# Refining a nanobody against an Azospirillum lipocalin-like protein

The target is a lipocalin-like domain-containing protein from Azospirillum, possibly a single domain of it: MPLRQEMETDRFEATAEDGSTHAVVETTSFIQMVTFRGPAGWVPESKSYRLDGGEPVEPTPDGGFRIAASGLSLRRIG

The starting binder is a 118-residue nanobody (VHH): EVQLVESGGGLVQPGGSLTLSCAASGFTFSSPGMAWYRQAPGKKRELVAGIGPDGLTYYMDSVKGRFTISRDNAKNSVYLQMNSLRAEDTAVYYCAAWTSRPRFSHYWGQGTLVTVSS

The two are predicted to dock like this:
Amino acid sequence: MPLRQEMETDRFEATAEDGSTHAVVETTSFIQMVTFRGPAGWVPESKSYRLDGGEPVEPTPDGGFRIAASGLSLRRIG
Amino acid sequence: EVQLVESGGGLVQPGGSLTLSCAASGFTFSSPGMAWYRQAPGKKRELVAGIGPDGLTYYMDSVKGRFTISRDNAKNSVYLQMNSLRAEDTAVYYCAAWTSRPRFSHYWGQGTLVTVSS
């Protein structure tokens, strides 16, 4: 099973439809590429998003985001 | 501005072959790593194969021996040769590229549909 590592790869602010502001954290999961001589690099596998407090966030097809539990829409600032 | 343009998708019978192509432009610091991902209806997008700027490759287990990723560094293009296609390979295939400078950036094409069906 290849090694995986997750890293914060972006952090941005977003405005909810109720006017509140949230920090959203993007985490990318990487798979390690290895040779018989050892590790040689990483390839990104998948991304996930959460609020800074840990609540899951999902990207939406229109380029925005949504808080998974409440369905509240978010739009990135800037 | 970074652009990725996929081509080569289509309908093919099981056991058949297709070659996907992806042309990348707009990278300014170094050659990107490049990869193919796929997404079947109702499933999460999954990494299929990747290739680094130095030519090292990665393949998911289910495609090893059937798919070959290659790149043309002069053209910033990546190719996926798909042989011995199976119904489970049906998906939208996305070309992607990533760089670490000036910071991590991950770019996606719009996808090309591959359908493997009798």

The site lies mostly on the target's strands, around F30 to M33 and A40 to K47, with T9 and the loop residue T35 also taking part. The nanobody meets it with L56 and Y58 of its CDR2 loop, W98, R103, F104 and H106 of its CDR3 loop, and Y37 and L47 of its framework. Numbering runs sequentially along each chain and follows no antibody scheme.

Every structure here is modeled, and every verdict on binding is a prediction, not a measurement. Each round alters the best design so far, called the reference, and is compared with it.

## Around the target's V43 and P44

Round 1. With A35→V in CDR1, the predicted interaction is severely undermined. The binder's A35 only grazes the target's V43, and with valine the model finds no reliable way to dock the nanobody. A branched side chain may simply need more room than this position offers.

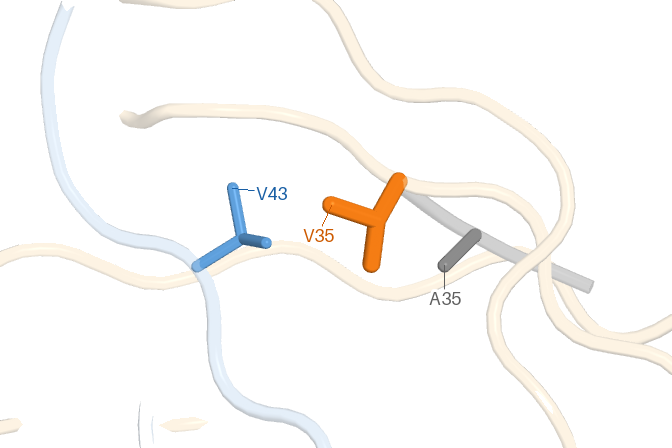
A35→V beside the target's V43, with the old side chain in gray, the new one in orange and the target in blue. These views use one predicted model apiece and draw its polar contacts as dashes; the text counts only contacts that most of the models share.

Round 2. A quick look at Y58→N in CDR2 suggests that it badly hurts modeled binding. The tyrosine lies against a hydrophobic patch formed by the target's I31, M33 and V43. Asparagine, short and polar, probably cannot cover that surface, and the variant has no convincing placement.

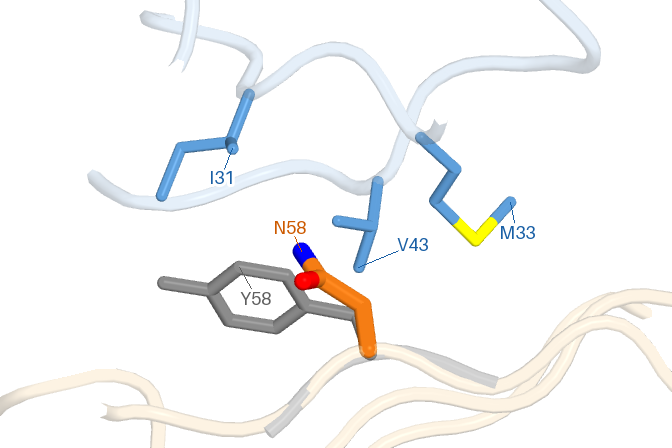
Y58→N laid onto the reference pose, with the target's I31, M33 and V43.

Round 3. In the model, W98→E in CDR3 appears to compromise binding heavily. The tryptophan rests on the target's V43 and P44, whereas glutamate yields no trustworthy complex. Replacing a broad ring with a charge is likely costly beside nonpolar residues that cannot compensate for it.

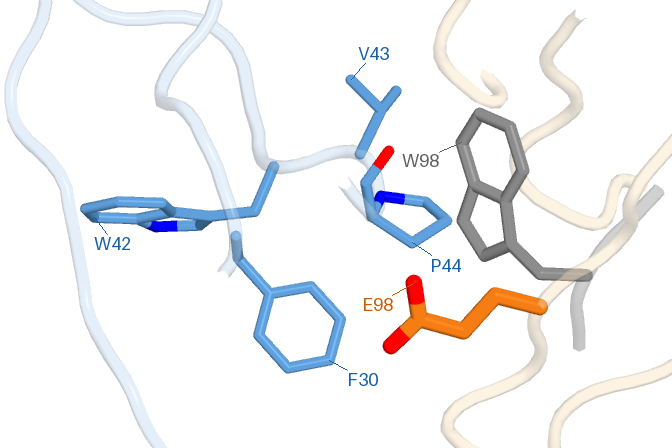
W98→E with the target's F30, W42, V43 and P44.

Round 4. The W98→M variant's predicted engagement with the target fades sharply. Methionine is hydrophobic and might be expected to suit the target's V43 and P44, yet the docking is again uncertain. This suggests that the size or flat shape of tryptophan matters as well.

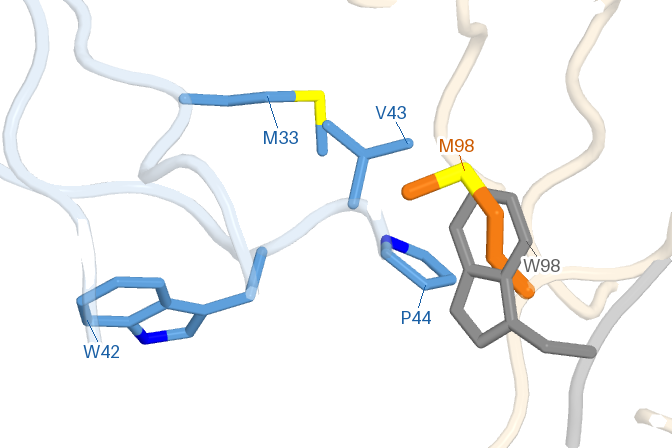
W98→M laid onto the reference pose, with the target's M33, W42, V43 and P44.

## CDR3 and the target's F30

Round 5. The binder with F104→L is predicted to fall far short of the reference. Its F104 sits against the target's T9, F30 and P44, and leucine leaves the complex without a dependable arrangement. An aromatic ring may span these residues in a way that a smaller, branched side chain cannot.

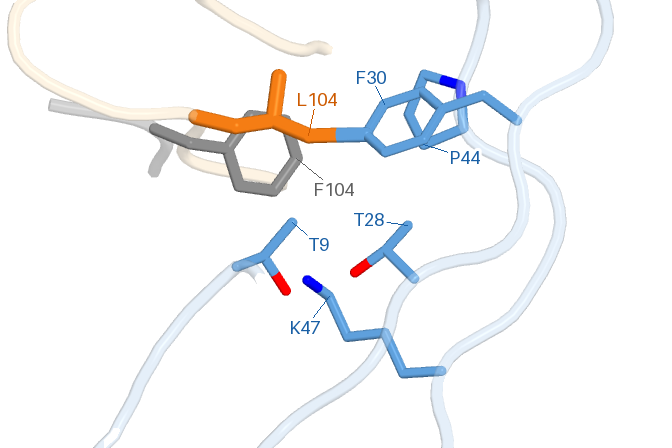
F104→L among the target's T9, T28, F30, P44 and K47.

Round 6. Next is S100→F, and computed affinity improves. Serine makes no lasting contact, while phenylalanine reaches the target's F30, plausibly burying more nonpolar surface between the rings. The gain comes even though the binder's Y58 loses touch with the target's V43. This variant becomes the reference.

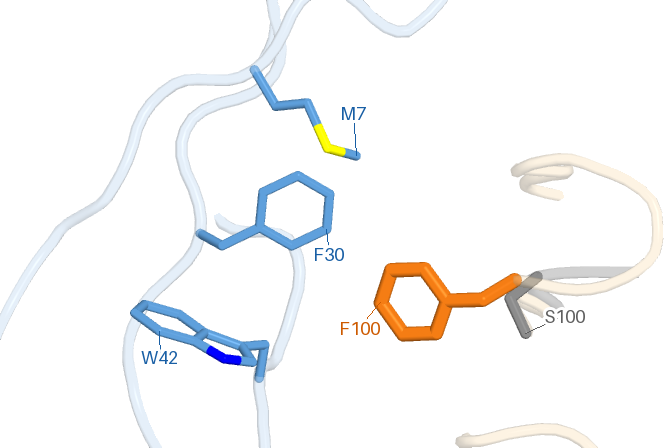
S100→F with the target's M7, F30 and W42.

## CDR2 and CDR3, from the target's M33 to K47

Round 7. With L56→I and W98→L together, the modeled interaction is greatly weakened. In the reference, L56 meets the target's T35 and A40, and W98 meets its V43 and P44. The variant cannot be placed with confidence. Earlier rounds make the loss of tryptophan the likelier cause, though this pair does not separate the two.

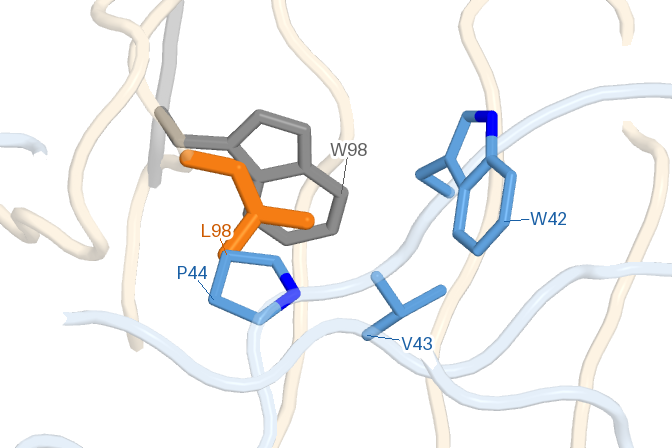
W98→L laid onto the reference pose, with the target's W42, V43 and P44.

Round 8. A check of H106→I in CDR3 suggests that it hurts predicted binding. Histidine touches the target's P44 and K47, but isoleucine keeps only P44. A polar ring is probably a better neighbor for lysine than a purely aliphatic side chain.

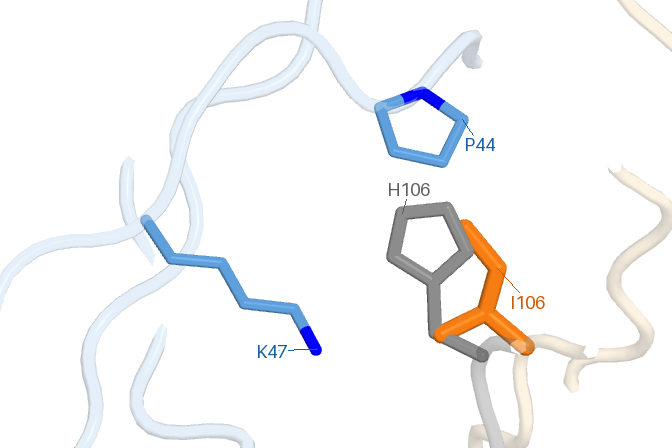
H106→I beside the target's P44 and K47.

Round 9. According to the model, G52→N in CDR2 appears to boost binding. Glycine, lacking a side chain, hardly reaches the target's M33. Asparagine settles against that methionine and forms a hydrogen bond to the backbone of the target's A40, so it seems to fill a gap while supplying a polar partner. N52 joins F100 in the reference.

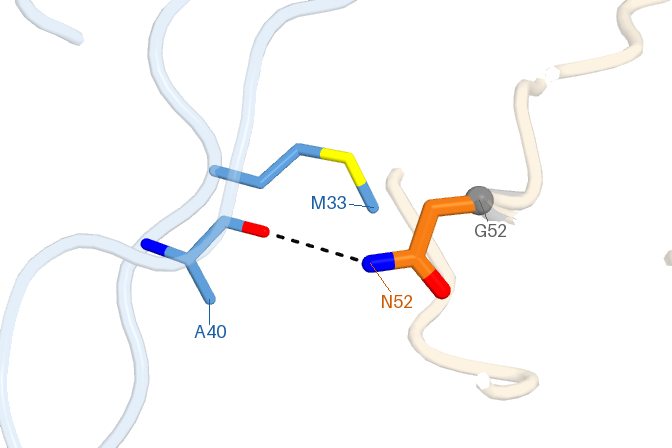
G52→N with the target's M33 and A40.

Round 10. The H106→V variant's modeled engagement drops steeply. In this reference, histidine lies against the target's P44 and K47 and also hydrogen-bonds to the lysine. Valine only brushes either residue. Its side chain is shorter than isoleucine's and equally unable to form the bond, which may explain the larger loss.

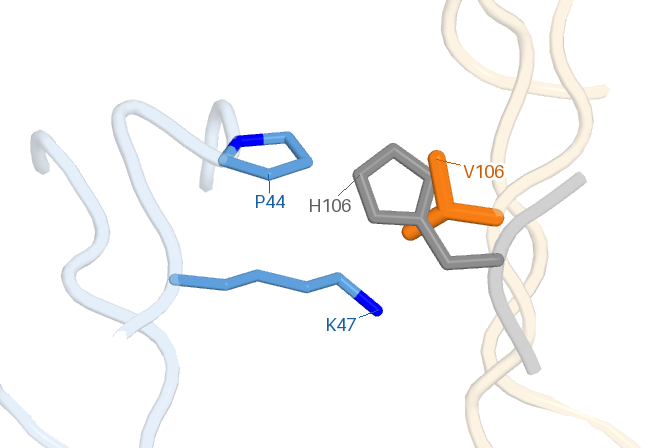
H106→V beside the target's P44 and K47.

## CDR1 and CDR2

Round 11. The binder with P32→Y in CDR1 is predicted to outbind the reference. Neither residue holds a steady contact with the target, so direct contacts do not explain the gain. Elsewhere, the binder's Y58 regains the target's V43 and its F100 reaches the target's W42, while its N52 loses the backbone hydrogen bond. Replacing a rigid proline may let the loops settle differently. Y32 is carried forward.

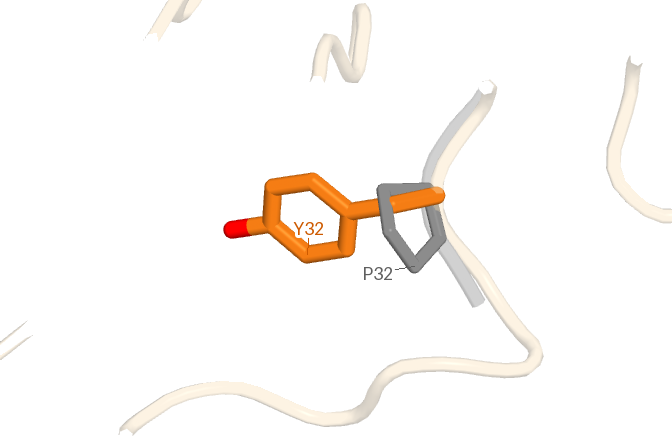
P32→Y, with no target residue close enough to be drawn.

Round 12. L56→V and T57→R come together in CDR2, and expected affinity rises. Leucine touches the target's M33 and T35, and valine keeps both while adding A40. T57 only skims the target's M33, and arginine finds no stable partner. The hydrogen bond from the binder's N52 to the target's A40 also returns. A snugger fit of valine is plausible, but neither substitution can be credited alone. Both enter the reference.

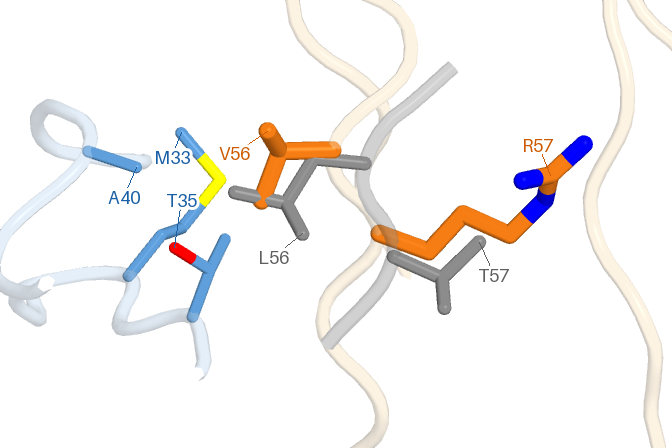
L56→V and T57→R with the target's M33, T35 and A40.

## The aromatic side chains over the strands

Round 13. Due to W98→A, the computed interaction is deeply undermined. Here the tryptophan hydrogen-bonds to the backbone of the target's W42 as well as covering V43 and P44. Alanine's methyl group can replace neither the bond nor the ring's surface, and no credible bound arrangement emerges.

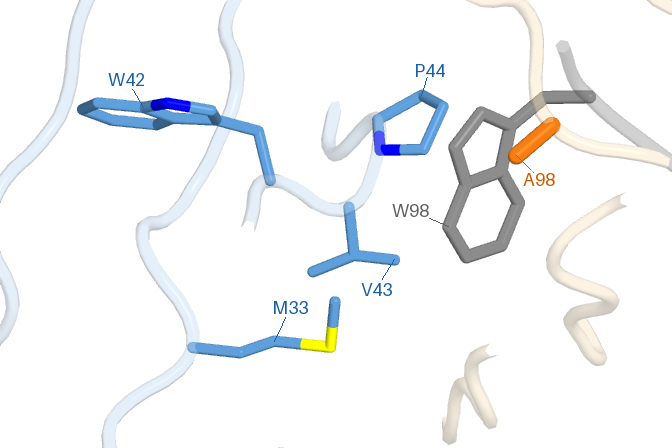
W98→A laid onto the reference pose, with the target's M33, W42, V43 and P44.

Round 14. Pairing Y58→E with W98→F seems to hurt predicted binding. Glutamate keeps the target's M33 but gives up I31 and V43. Phenylalanine still covers the target's V43 and P44 but has no donor for the bond to W42. The binder's Y37 and M60 pick up the target's P44 and I31, respectively, while its F100 and F104 both lose the target's M7. Keeping a ring at position 98 may soften the loss, although the two effects cannot be separated.

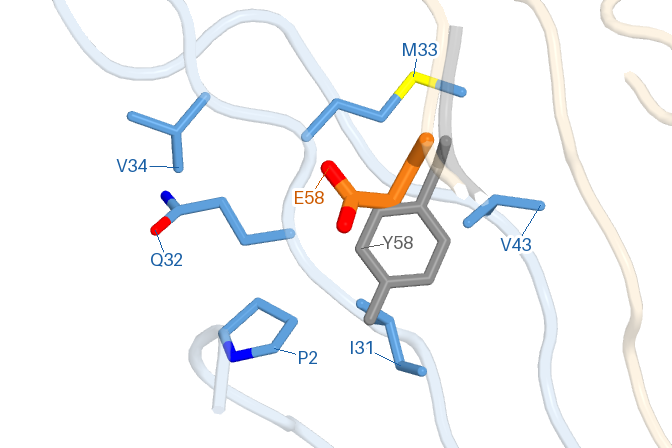
Y58→E with nearby target residues, including I31, M33 and V43.

Round 15. In the model, F104→Y appears neutral. Tyrosine retains the target's M7, T9 and F30 but lets go of P44, and the binder's H106 loses its hydrogen bond to the target's K47. Set beside the leucine result, this suggests that the ring is the important feature at position 104. The reference keeps phenylalanine.

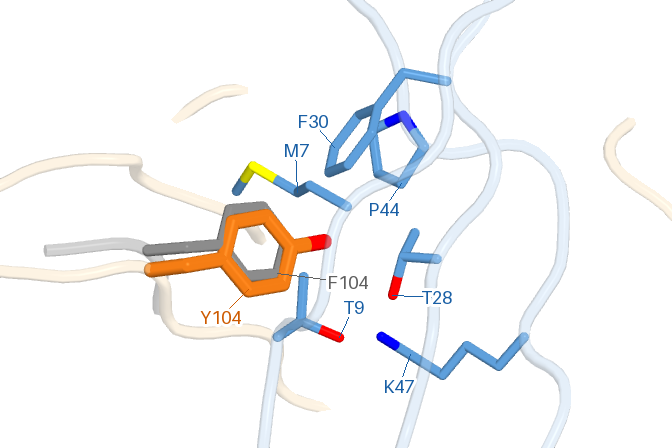
F104→Y among the target's M7, T9, T28, F30, P44 and K47.

Round 16. With Y58→W and F104→I, predicted engagement falls a long way. Tryptophan holds the target's I31 and M33 but misses V43, and isoleucine holds its M7 and T9 but misses F30 and P44. The result fits a need for a ring at position 104, though the extra bulk at 58 may also contribute.

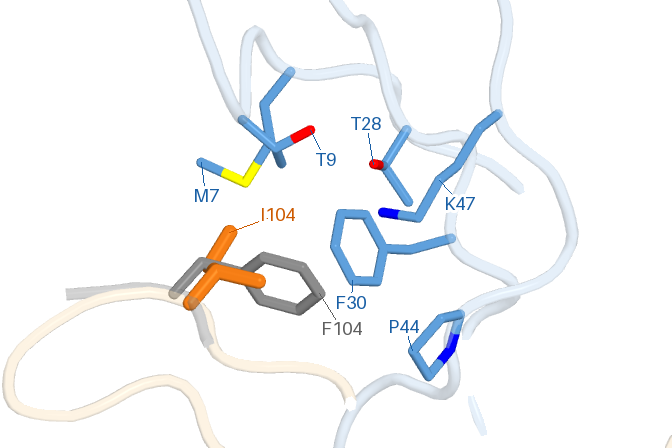
F104→I among the target's M7, T9, T28, F30, P44 and K47.

## CDR2 around the target's M33

Round 17. The binder with V56→I is predicted to match the reference. Both side chains are hydrophobic and branch at the beta carbon, and both contact the target's M33, T35 and A40. The extra carbon seems to fit without adding much, which also points to W98→L as the main problem in round 7. Valine stays.

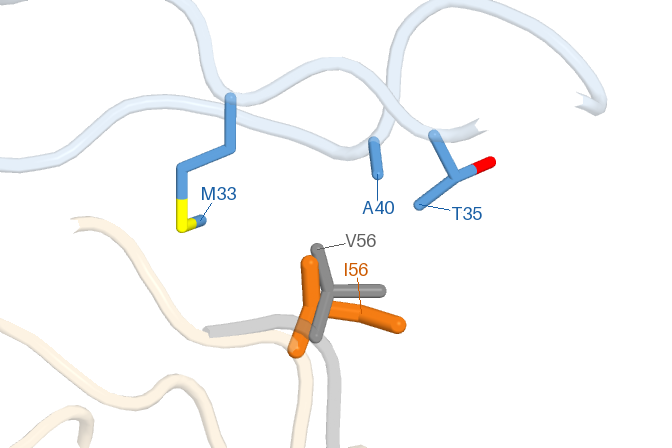
V56→I with the target's M33, T35 and A40.

Round 18. Next is V56→T, and computed affinity worsens. Threonine keeps the target's M33 and A40 but loses T35. It has nearly the shape of valine, with a hydroxyl in place of a methyl, so the comparison suggests that this spot prefers a nonpolar surface.

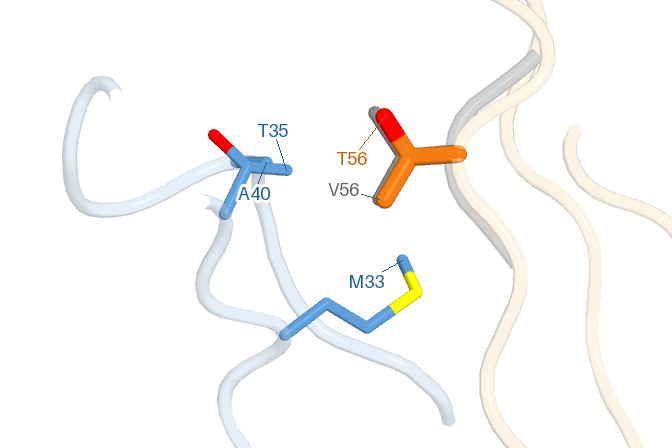
V56→T with the target's M33, T35 and A40.

Round 19. With Y58→F, the predicted strength of the interaction is essentially undisturbed. Phenylalanine covers the target's I31, M33 and V43 as tyrosine does, although the binder's F100 loses the target's W42 and its F104 loses the target's M7. The hydroxyl therefore looks dispensable. The reference keeps tyrosine.

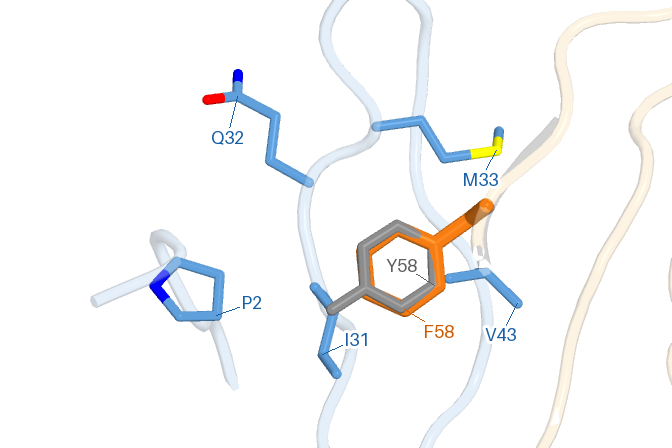
Y58→F with the target's P2, I31, Q32, M33 and V43.

## The whole interface

The best design is the reference from round 12, which carries P32→Y, G52→N, L56→V, T57→R and S100→F. It has a confidently modeled interface and is predicted to bind far better than the starting nanobody.

Its sequence is: EVQLVESGGGLVQPGGSLTLSCAASGFTFSSYGMAWYRQAPGKKRELVAGINPDGVRYYMDSVKGRFTISRDNAKNSVYLQMNSLRAEDTAVYYCAAWTFRPRFSHYWGQGTLVTVSS

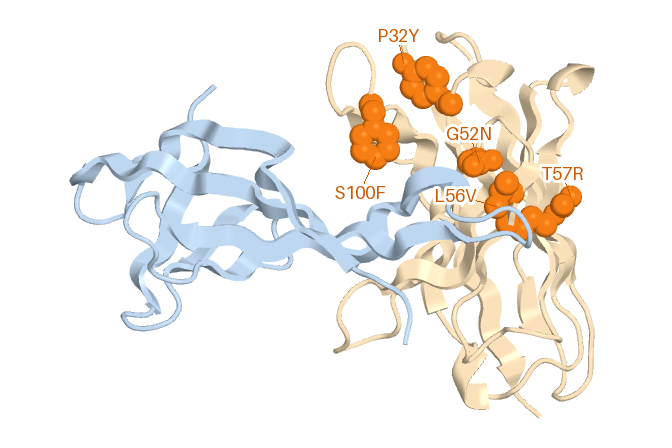
The final complex, with the target in pale blue, the binder in pale orange and the side chains that differ from the start as orange spheres.

The predictions favor a binder that lays aromatic rings across the target's strands. Position 98 does best with tryptophan, which covers the target's V43 and P44 and bonds to the backbone of W42. Phenylalanine and tyrosine serve about equally at position 58, over the target's I31, M33 and V43, and at position 104, over its M7, T9 and F30. Phenylalanine at position 100 adds a ring against the target's M7, F30 and W42.

Around these rings, the models favor valine or isoleucine at 56, asparagine at 52 facing the backbone of the target's A40, and histidine at 106 beside its K47. Tyrosine is preferred to proline at 32, apparently indirectly, while R57 is never assessed alone. The framework's Y37 and L47 also meet the target, along V43 to E45, but are never varied.

The predictions argue against trading the rings at binder positions 58, 98 and 104 for aliphatic or small polar side chains. They also disfavor enlarging the binder's A35 to valine, putting threonine at 56, and replacing its H106 with isoleucine or valine.